How does an antibody grip a surface made mostly of loops, where charges, small hydroxyl groups and greasy side chains lie close together? Polar groups that give up their water need new partners, while nonpolar groups need something to rest against. The site considered here, on a DUF3347 domain-containing protein from Bacteroidota, posed both problems. It combined a loop bearing Tyr133, Ser135, Ser136, Met137 and Leu138 with the positive Lys39 and Lys129 and the negative Asp80 and Glu82.

Target sequence: MKTLLTFIAATLISIAASAQQNVQGMLDAYLEVKDDLVKSDSRQTALHAKEFLEILGSEKSFAEKEAMLGSVRKIAQTNDIEKQRTAFAELSVMMWTLVKNAGKISYDVYYQYCPMKKAYWLSREASIKNPYYGSSMLTCGKVSDKKMK

Starting antibody Fv: VH: DVQLQESGPSLVKPSQTLSLTCSVTGDSITRGSWSWIRKFPGNRLEYMGYVLSDGHIYYNPSLKSRISITRDTSKNQYYLDLNSVTTEDTATYYCANNQGEYWGQGTLVTVSA VL: DIVLTQSPATLSVTPGNSVSLSCRASQSVDDYLHWYQQKSHESPRLLIKYADTLESGIPSRFRGRGRGTRFRLSINSVETEDFGMYFCQQLMTQPRTFGGGTKLEIK

Structure prediction before any mutation:
């Protein structure tokens, strides 16, 4: 009785921790791509997007998975930064859905918005570093929502 | 293979408008952001402004609305207009991409009566 | 505006020796600082992006470091083609600004 309950509890905790780590791993990969776009580095953006595809591809099915794969693939397949940024805007909305509905994550997440681009992104910092314009309009944006650690 | 080339007059009279063209080859100007920068006698560099890939424009406040930056995507060119020039506007004018990776050769513009 | 102060104004060096150039910002620019070289009658040439990232095609003897308000450009074993002007540029806070430059000249 106690051994079976401990096994079930340990199994449930392991599944929850794995689910939390999977969202965490996807978020970490997303932020690498975001940081590259903030520095207007289209080649690194494509390379980190290819790594993100591997992480996404290994995930069990979830509602946004195929749409996210499509957006990340568009980013990975080009060095045209404007095409990358367009697809990144699509990806960002889906990534926020995952993060908002996730359990515990290991850091604060800010959902940020650029009025000029009319697009969102996620950041670990409340301060604005815009991935759609980079240093051309680095501080253009505002925090629209957040998820605390 | 991106190349930029400035063109325009080398001499402009005070109170007139300084007009320059930057011709870009090897990439579309809609795929990046593009700047005007000038270097005064004595090696002082000033960032004048830029046009973003989506057409939004930034101007350095120091130019007090004398500056206009425009582009023509069909010609793959962007332009600088600086109104009401004085001898203090004498400088070498450069066009460049916003990341600073590609620069034109520069054009010396002298403002003199 | 963010003021970038470069020192020294002039640096004389014998080829083969190493040098370090300073750039100080009046407030933090994180790592949003570029280094350029400009030789006489040439356009500026980007050397270092974002404080420490070597631009493609730039020799590995160039190295940038720093974050916040204090930055340095090092040139290991200076070569004759390295003589000229060096400028830092911040691109965190608008308007973007340049330092006043350091002239690297033969001793």
């Amino acid at each position: 009785m106690k051994t079976l309950l401990t096994f079930i509890a340990a199994t449930l905790i392991s599944i929850a921790a794995s689910a939390q780590q999977n969202v965490q791993g996807m978020l970490d990969a997303y932020l690498e791509v975001k940081d590259d776009l903030v520095k207007s580095d289209s080649r690194q953006t494509a390379l980190h997007a290819k790594e993100f595809l591997e992480i996404l591809g290994s995930e069990k099915s979830f509602a946004e998975k195929e749409a996210m794969l499509g957006s990340v693939r568009k980013i990975a397949q080009t060095n045209d930064i404007e095409k990358q940024r367009t697809a990144f805007a699509e990806l960002s909305v889906m990534m926020w859905t995952l993060v908002k509905n996730a359990g515990k994550i290991s850091y604060d997440v800010y959902y940020q918005y650029c009025p000029m681009k009319k697009a969102y992104w996620l950041s670990r910092e409340a301060s604005i570093k815009n991935p759609y314009y980079g240093s051309s309009m680095l501080t253009c944006g505002k925090v629209s929502d957040k998820k605390m650690k | 293979d991106v190349q930029l080339q400035e063109s325009g007059p080398s001499l402009v009279k005070p109170s007139q408008t300084l007009s320059l063209t930057c011709s870009v080859t090897g990439d579309s100007i809609t795929r990046g952001s593009w700047s005007w920068i000038r270097k005064f006698p004595g090696n002082r560099l000033e960032y004048m402004g830029y046009v973003l890939s989506d057409g939004h424009i930034y101007y350095n406040p120091s130019l007090k609305s004398r500056i206009s930056i425009t582009r023509d995507t069909s010609k793959n060119q962007y332009y600088l207009d600086l109104n009401s020039v004085t001898t203090e506007d004498t400088a070498t004018y450069y066009c460049a991409n916003n990341q600073g990776e590609y620069w034109g050769q520069g054009t010396l513009v002298t403002v003199s009566a | 505006d963010i003021v970038l102060t470069q020192s020294p104004a002039t640096l004389s060096v014998t080829p083969g020796n190493s040098v370090s150039l300073s750039c100080r910002a009046s407030q933090s620019v994180d790592d949003y600082l570029h280094w350029y070289q400009q030789k006489s009658h040439e356009s500026p040439r980007l050397l270092i992006k974002y404080a420490d990232t070597l631009e493609s095609g730039i020799p590995s003897r160039f190295r940038g470091r720093g974050r916040g308000t204090r930055f340095r450009l090092s040139i290991n074993s200076v070569e004759t083609e390295d003589f000229g002007m060096y400028f830092c540029q911040q691109l965190m806070t608008q308007p973007r600004t340049f330092g006043g430059g350091t002239k690297l000249e033969i001793k």

All structures and binding effects here were computed, and none was measured. Antibody residues carry H: for the heavy chain or L: for the light chain, and unprefixed residues belong to the target. Numbering runs sequentially along each chain. Each round tested a mutation against the parent sequence, meaning the best design up to that point.

In the first round, the binder carrying H:H56I showed essentially no change in predicted affinity from the parent sequence. In CDR-H2, H:His56 had rested against Met116. Isoleucine kept that contact and also reached Tyr133 and Met137, while L:Tyr32 lost its contact with Lys129. A hydrophobic side chain seemed acceptable among these neighbors, but touching more of them brought no net benefit, and histidine stayed.

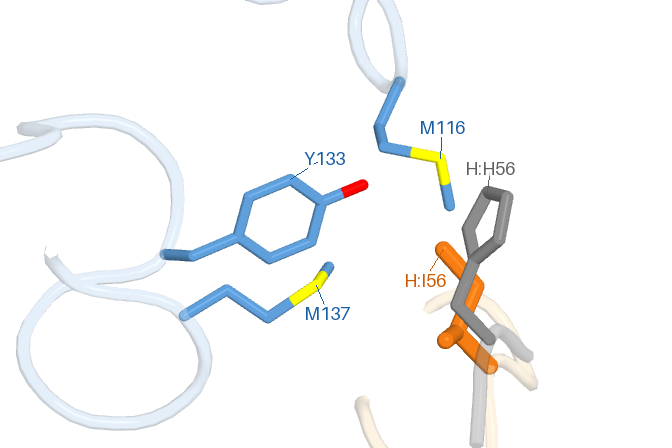
H:H56I beside Met116, Tyr133 and Met137, with the old side chain in gray, the new one in orange and target residues in blue. These views use one predicted model apiece and draw its polar contacts as dashes; a bond that most other predictions lack is treated as absent in the text.

For this binder, L:Q94W was predicted to hinder binding. L:Gln94 in CDR-L3 had made a hydrogen bond to the backbone of Ser136, whereas tryptophan found no lasting partner. H:Tyr58 gained a contact with Met137, but that apparently could not make up for replacing a flexible amide with a bulky ring.

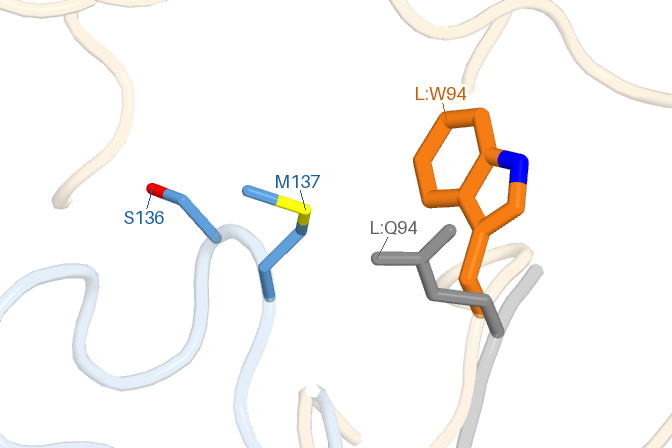
L:Q94W with target residues Ser136 and Met137.

L:Y32M was likely a major setback for binding. L:Tyr32 in CDR-L1 had lain against Lys39, Lys129 and Leu138, a natural role for a flat ring that can meet both leucine and the hydrocarbon stems of lysines. With methionine, the complex could not be placed reliably, so its contacts were unknown. The ring may have been an anchor for the whole arrangement.

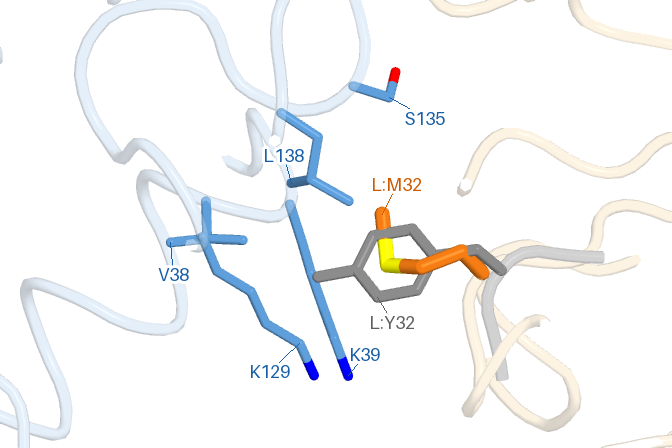
L:Y32M with Val38, Lys39, Lys129, Ser135 and Leu138.

The computed effect of L:Y50K on binding was detrimental. In CDR-L2, L:Tyr50 had both leaned on Lys39 and hydrogen-bonded to its backbone, and lysine held no consistent contact. The salt bridge from L:Asp31 to Lys39 also disappeared, as did a hydrogen bond from L:Arg96 to Ser135. New heavy-chain contacts with Met137 and Lys117 did not compensate. Removing the ring and placing a positive charge near Lys39 probably both hurt.

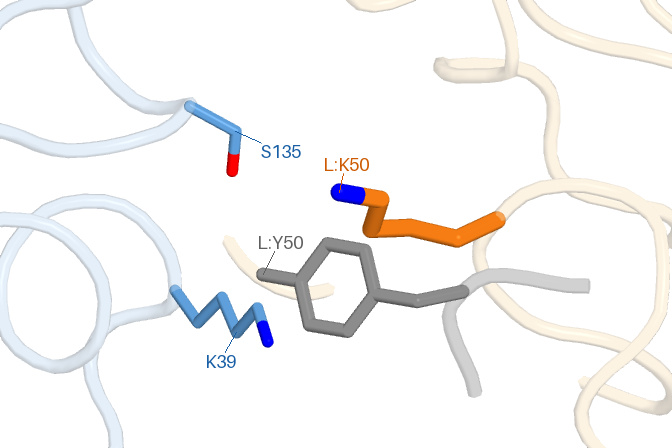
L:Y50K with Lys39 and Ser135.

Next, L:D30Y was modeled, and it appeared to impair binding severely. L:Asp30 in CDR-L1 had formed a salt bridge with Lys129. The neutral tyrosine could not replace it and made no stable target contact. Although H:Gln99 gained a hydrogen bond to Ser40, the result suggested that the lost charge pair mattered more.

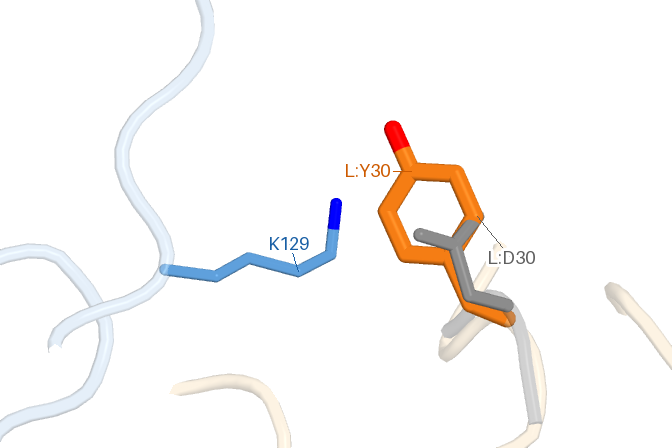
L:D30Y with the target's Lys129.

Predicted affinity after H:L52D was reduced. H:Leu52 in CDR-H2 had sat against the ring of Tyr133, but aspartate only grazed Tyr133 and Met137. Nearby H:Asp54 also stopped packing against Tyr133, while the H:Gly32 backbone gained a hydrogen bond to Glu82. A short, water-loving carboxylate was probably a poor cover for this aromatic and methionine surface.

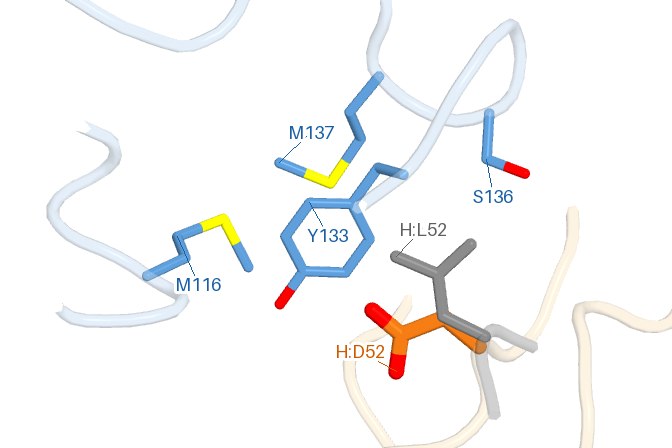
H:L52D with Met116, Tyr133, Ser136 and Met137.

Compared with the parent sequence, the binder carrying L:D30T lost predicted affinity. Threonine merely brushed Lys129 where aspartate had made a salt bridge, and L:Tyr32 picked up a contact with Ser135. Since a small neutral residue and a large one had both fared worse here, the negative charge seemed important, with tyrosine's bulk perhaps explaining its greater penalty.

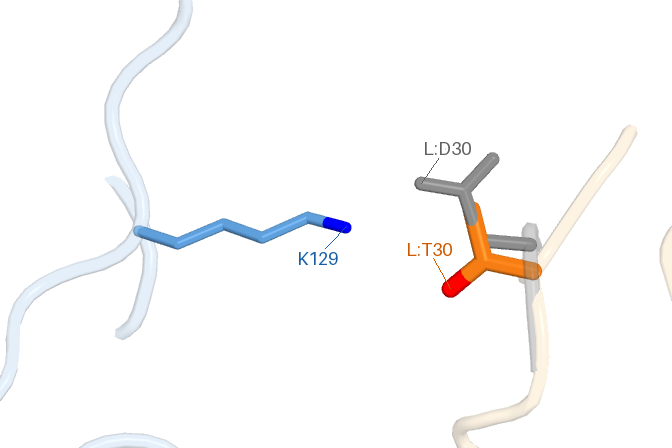
L:D30T with the target's Lys129.

H:N98H was expected to hinder binding. At this CDR-H3 position, both asparagine and histidine hydrogen-bonded to Ser136, and the mutant added a contact between H:His56 and Met137. These contacts did not explain the decline. The larger ring may have fitted less comfortably, but that remained a guess.

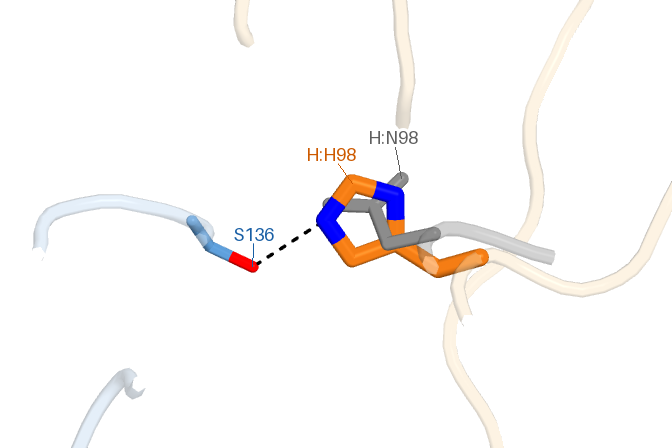
H:N98H with the target's Ser136.

L:R96M was likely an improvement in binding, and it became the parent sequence. L:Arg96 in CDR-L3 had hydrogen-bonded to both the side chain and the backbone of Ser135, while methionine simply packed against that residue. Three hydrogen bonds appeared elsewhere: H:Ser33 to Ser136, the L:Leu91 backbone to Ser135, and L:Gln94 to the Ser135 backbone. One reading was that methionine avoided the cost of burying a charge and let neutral groups satisfy the serines.

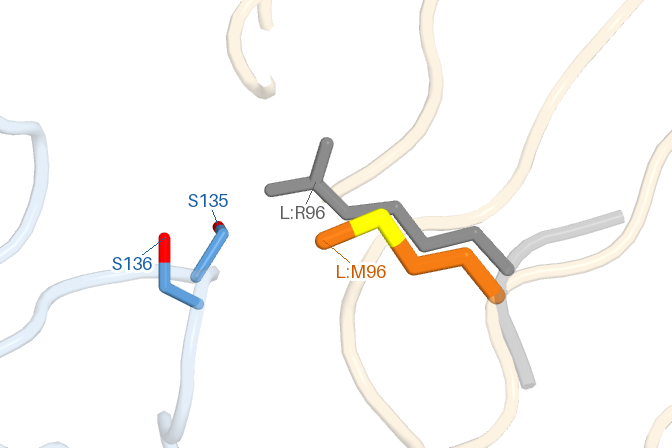
L:R96M with Ser135 and Ser136.

The modeled effect of H:R31K on this new parent was roughly neutral. H:Arg31 in CDR-H1 had formed a salt bridge with Asp80, whereas lysine made only glancing contact with Asp80, Ile81 and Glu82. The bridge apparently contributed little, perhaps because water competed well for these charges. Arginine was retained.

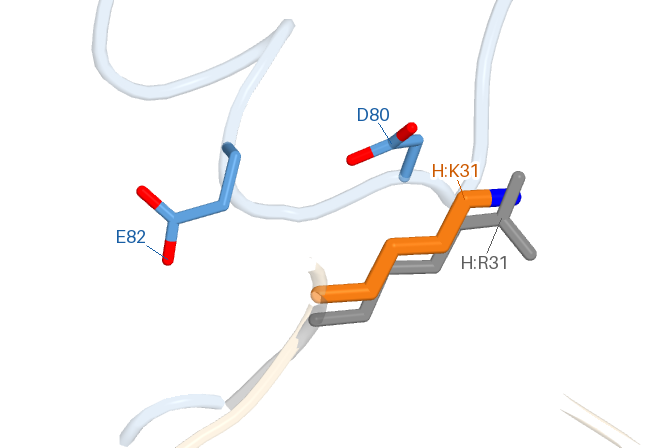
H:R31K with Asp80 and Glu82.

When H:Q99M was modeled, it appeared to enhance binding, and it joined L:R96M in the parent sequence. H:Gln99 in CDR-H3 had rested on Ser40, while methionine only skimmed Lys39 and Ser40. L:Gln94 also lost its hydrogen bond to the Ser135 backbone. The contacts therefore offered no explanation for the gain. Possibly a slender nonpolar chain was easier to accommodate than an amide needing hydrogen-bond partners.

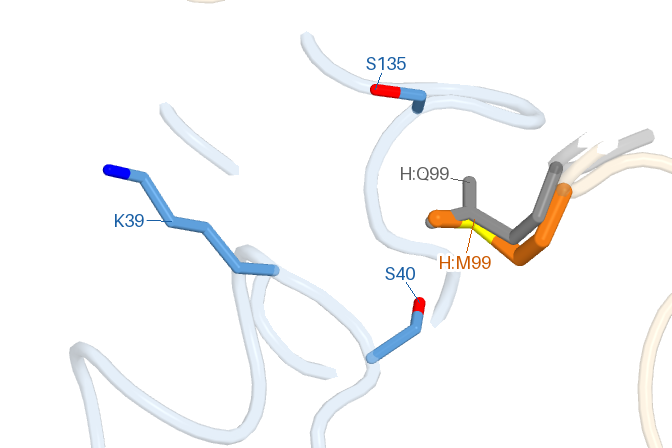
H:Q99M with Lys39, Ser40 and Ser135.

Predicted affinity after H:R31N was about unchanged. In the current parent, H:Arg31 packed against Asp80 and Glu82 as well as pairing with Asp80. Asparagine made only faint contact with those two and Ile81. Arginine stayed, but even its positive charge now looked dispensable, in contrast to the negative charge of L:Asp30.

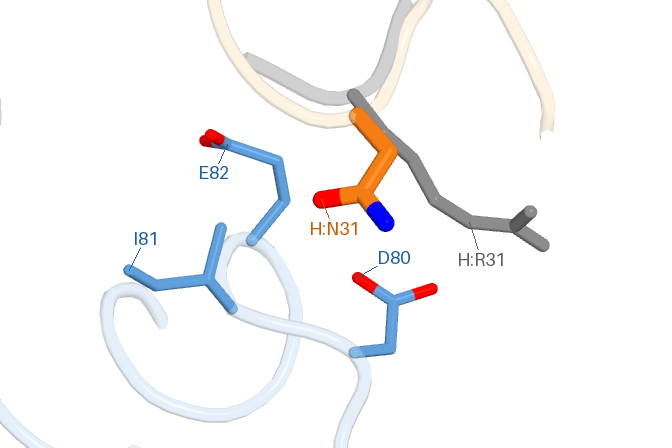
H:R31N with Asp80, Ile81 and Glu82.

Relative to the parent sequence, the binder carrying H:D54F showed a large loss of predicted affinity. H:Asp54 in CDR-H2 had touched Tyr133 and hydrogen-bonded to it. Phenylalanine packed against Tyr133 and Met116 but could not form that bond. L:Gln94 regained its bond to the Ser135 backbone, yet H:Arg31, H:Leu52 and H:Ser53 lost packing against Asp80, Ser136 and Glu82, respectively. The ring probably both removed a useful polar link and displaced its neighbors.

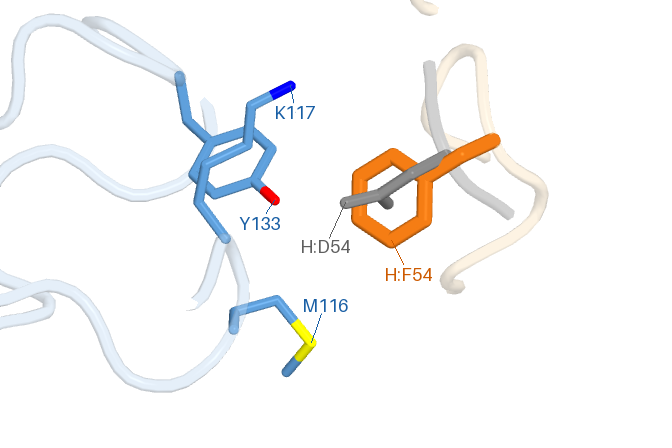
H:D54F with Met116, Lys117 and Tyr133.

For this binder, H:H56L was predicted to be about binding-neutral. Leucine lay against Met116 just as histidine had, and the parent sequence was kept. Together with the isoleucine result, this suggested that several medium-sized side chains could serve here equally well.

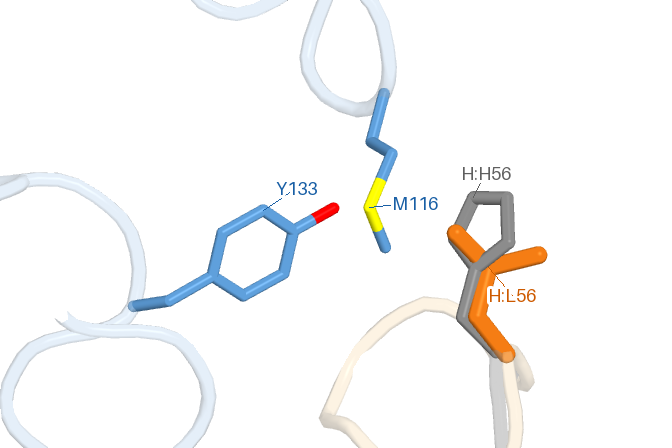
H:H56L with Met116 and Tyr133.

L:Y50R was likely a severe setback for binding. Arginine scarcely reached Lys39, giving up tyrosine's packing and its hydrogen bond to the backbone. The L:Asp31 salt bridge to Lys39 vanished again, and the heavy chain lost the H:Arg31 packing on Asp80 and the H:Gly32 bond to Glu82. L:Gln94 gained a contact with Met137. Both positive replacements had thus disrupted the same salt bridge, consistent with repelling Lys39 or competing for L:Asp31.

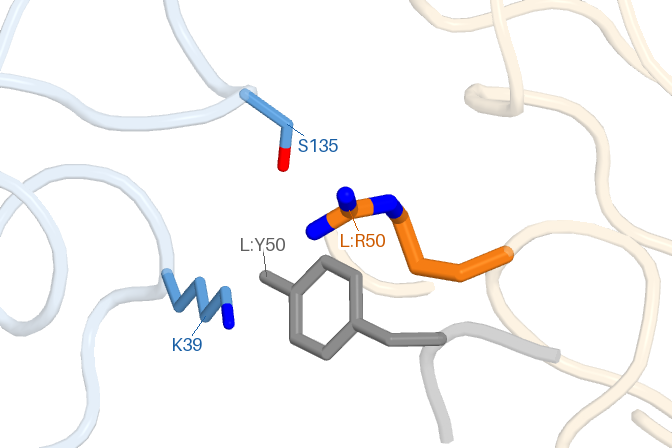
L:Y50R with Lys39 and Ser135.

The computed effect of H:M99F on binding was unfavorable, so methionine stayed. Where methionine had lightly touched Lys39 and Ser40, phenylalanine pressed against Ser135 and Ser136. L:Gln94 recovered its bond to the Ser135 backbone, but the hydrogen bonds from H:Ser33 to Ser136 and H:Gly32 to Glu82 were lost, along with the H:Arg31 packing on Asp80. The rigid ring seemed to crowd the serines, so hydrophobicity alone was not enough at this position.

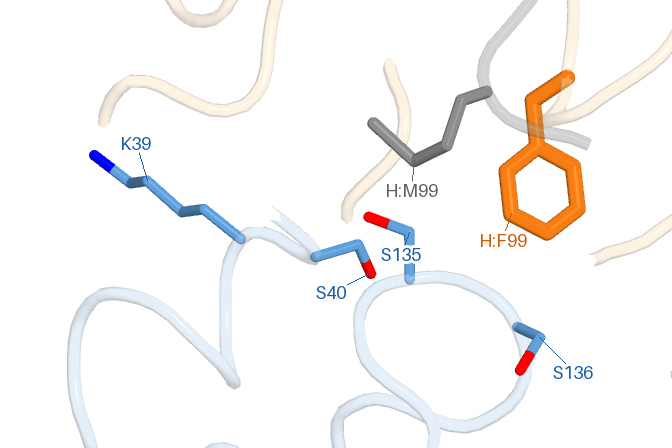
H:M99F with Lys39, Ser40, Ser135 and Ser136.

The best design overall carried L:R96M + H:Q99M. Its predicted binding was far better than that of the starting antibody, and its interface was modeled with confidence.

Final antibody Fv: VH: DVQLQESGPSLVKPSQTLSLTCSVTGDSITRGSWSWIRKFPGNRLEYMGYVLSDGHIYYNPSLKSRISITRDTSKNQYYLDLNSVTTEDTATYYCANNMGEYWGQGTLVTVSA VL: DIVLTQSPATLSVTPGNSVSLSCRASQSVDDYLHWYQQKSHESPRLLIKYADTLESGIPSRFRGRGRGTRFRLSINSVETEDFGMYFCQQLMTQPMTFGGGTKLEIK

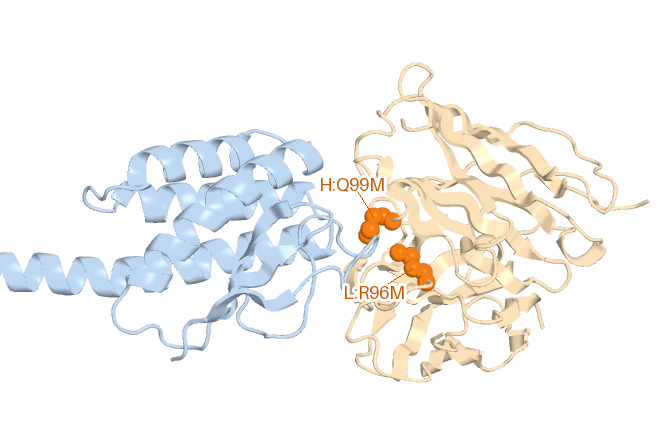
The final complex, with the target in pale blue, the binder in pale orange and the side chains changed by L:R96M + H:Q99M as orange spheres.

Taken together, the predictions favored aromatic and acidic partners for the target's lysines. L:Tyr32 lay across Lys39, Lys129 and Leu138, L:Tyr50 held Lys39, and L:Asp30 paired with Lys129. L:Asp31 paired with Lys39, although it was never itself mutated. Around Tyr133, the preference was for nonpolar packing from H:Leu52 beside a small hydrogen-bonding partner, H:Asp54. At Ser135 and Ser136, the predictions favored neutral polar groups such as H:Asn98 and L:Gln94, with flexible methionines at L:96 and H:99. Positions H:31 and H:56 tolerated the alternatives tried.

The changes predicted to be worth avoiding were a positive charge at L:50, loss of the ring at L:32 or the acid at L:30, an acid at H:52, and larger rings at H:54, H:98, H:99 or L:94. On this target, added contacts were a poor guide to predicted binding, and matching each side chain's size and charge to its surroundings appeared to matter more.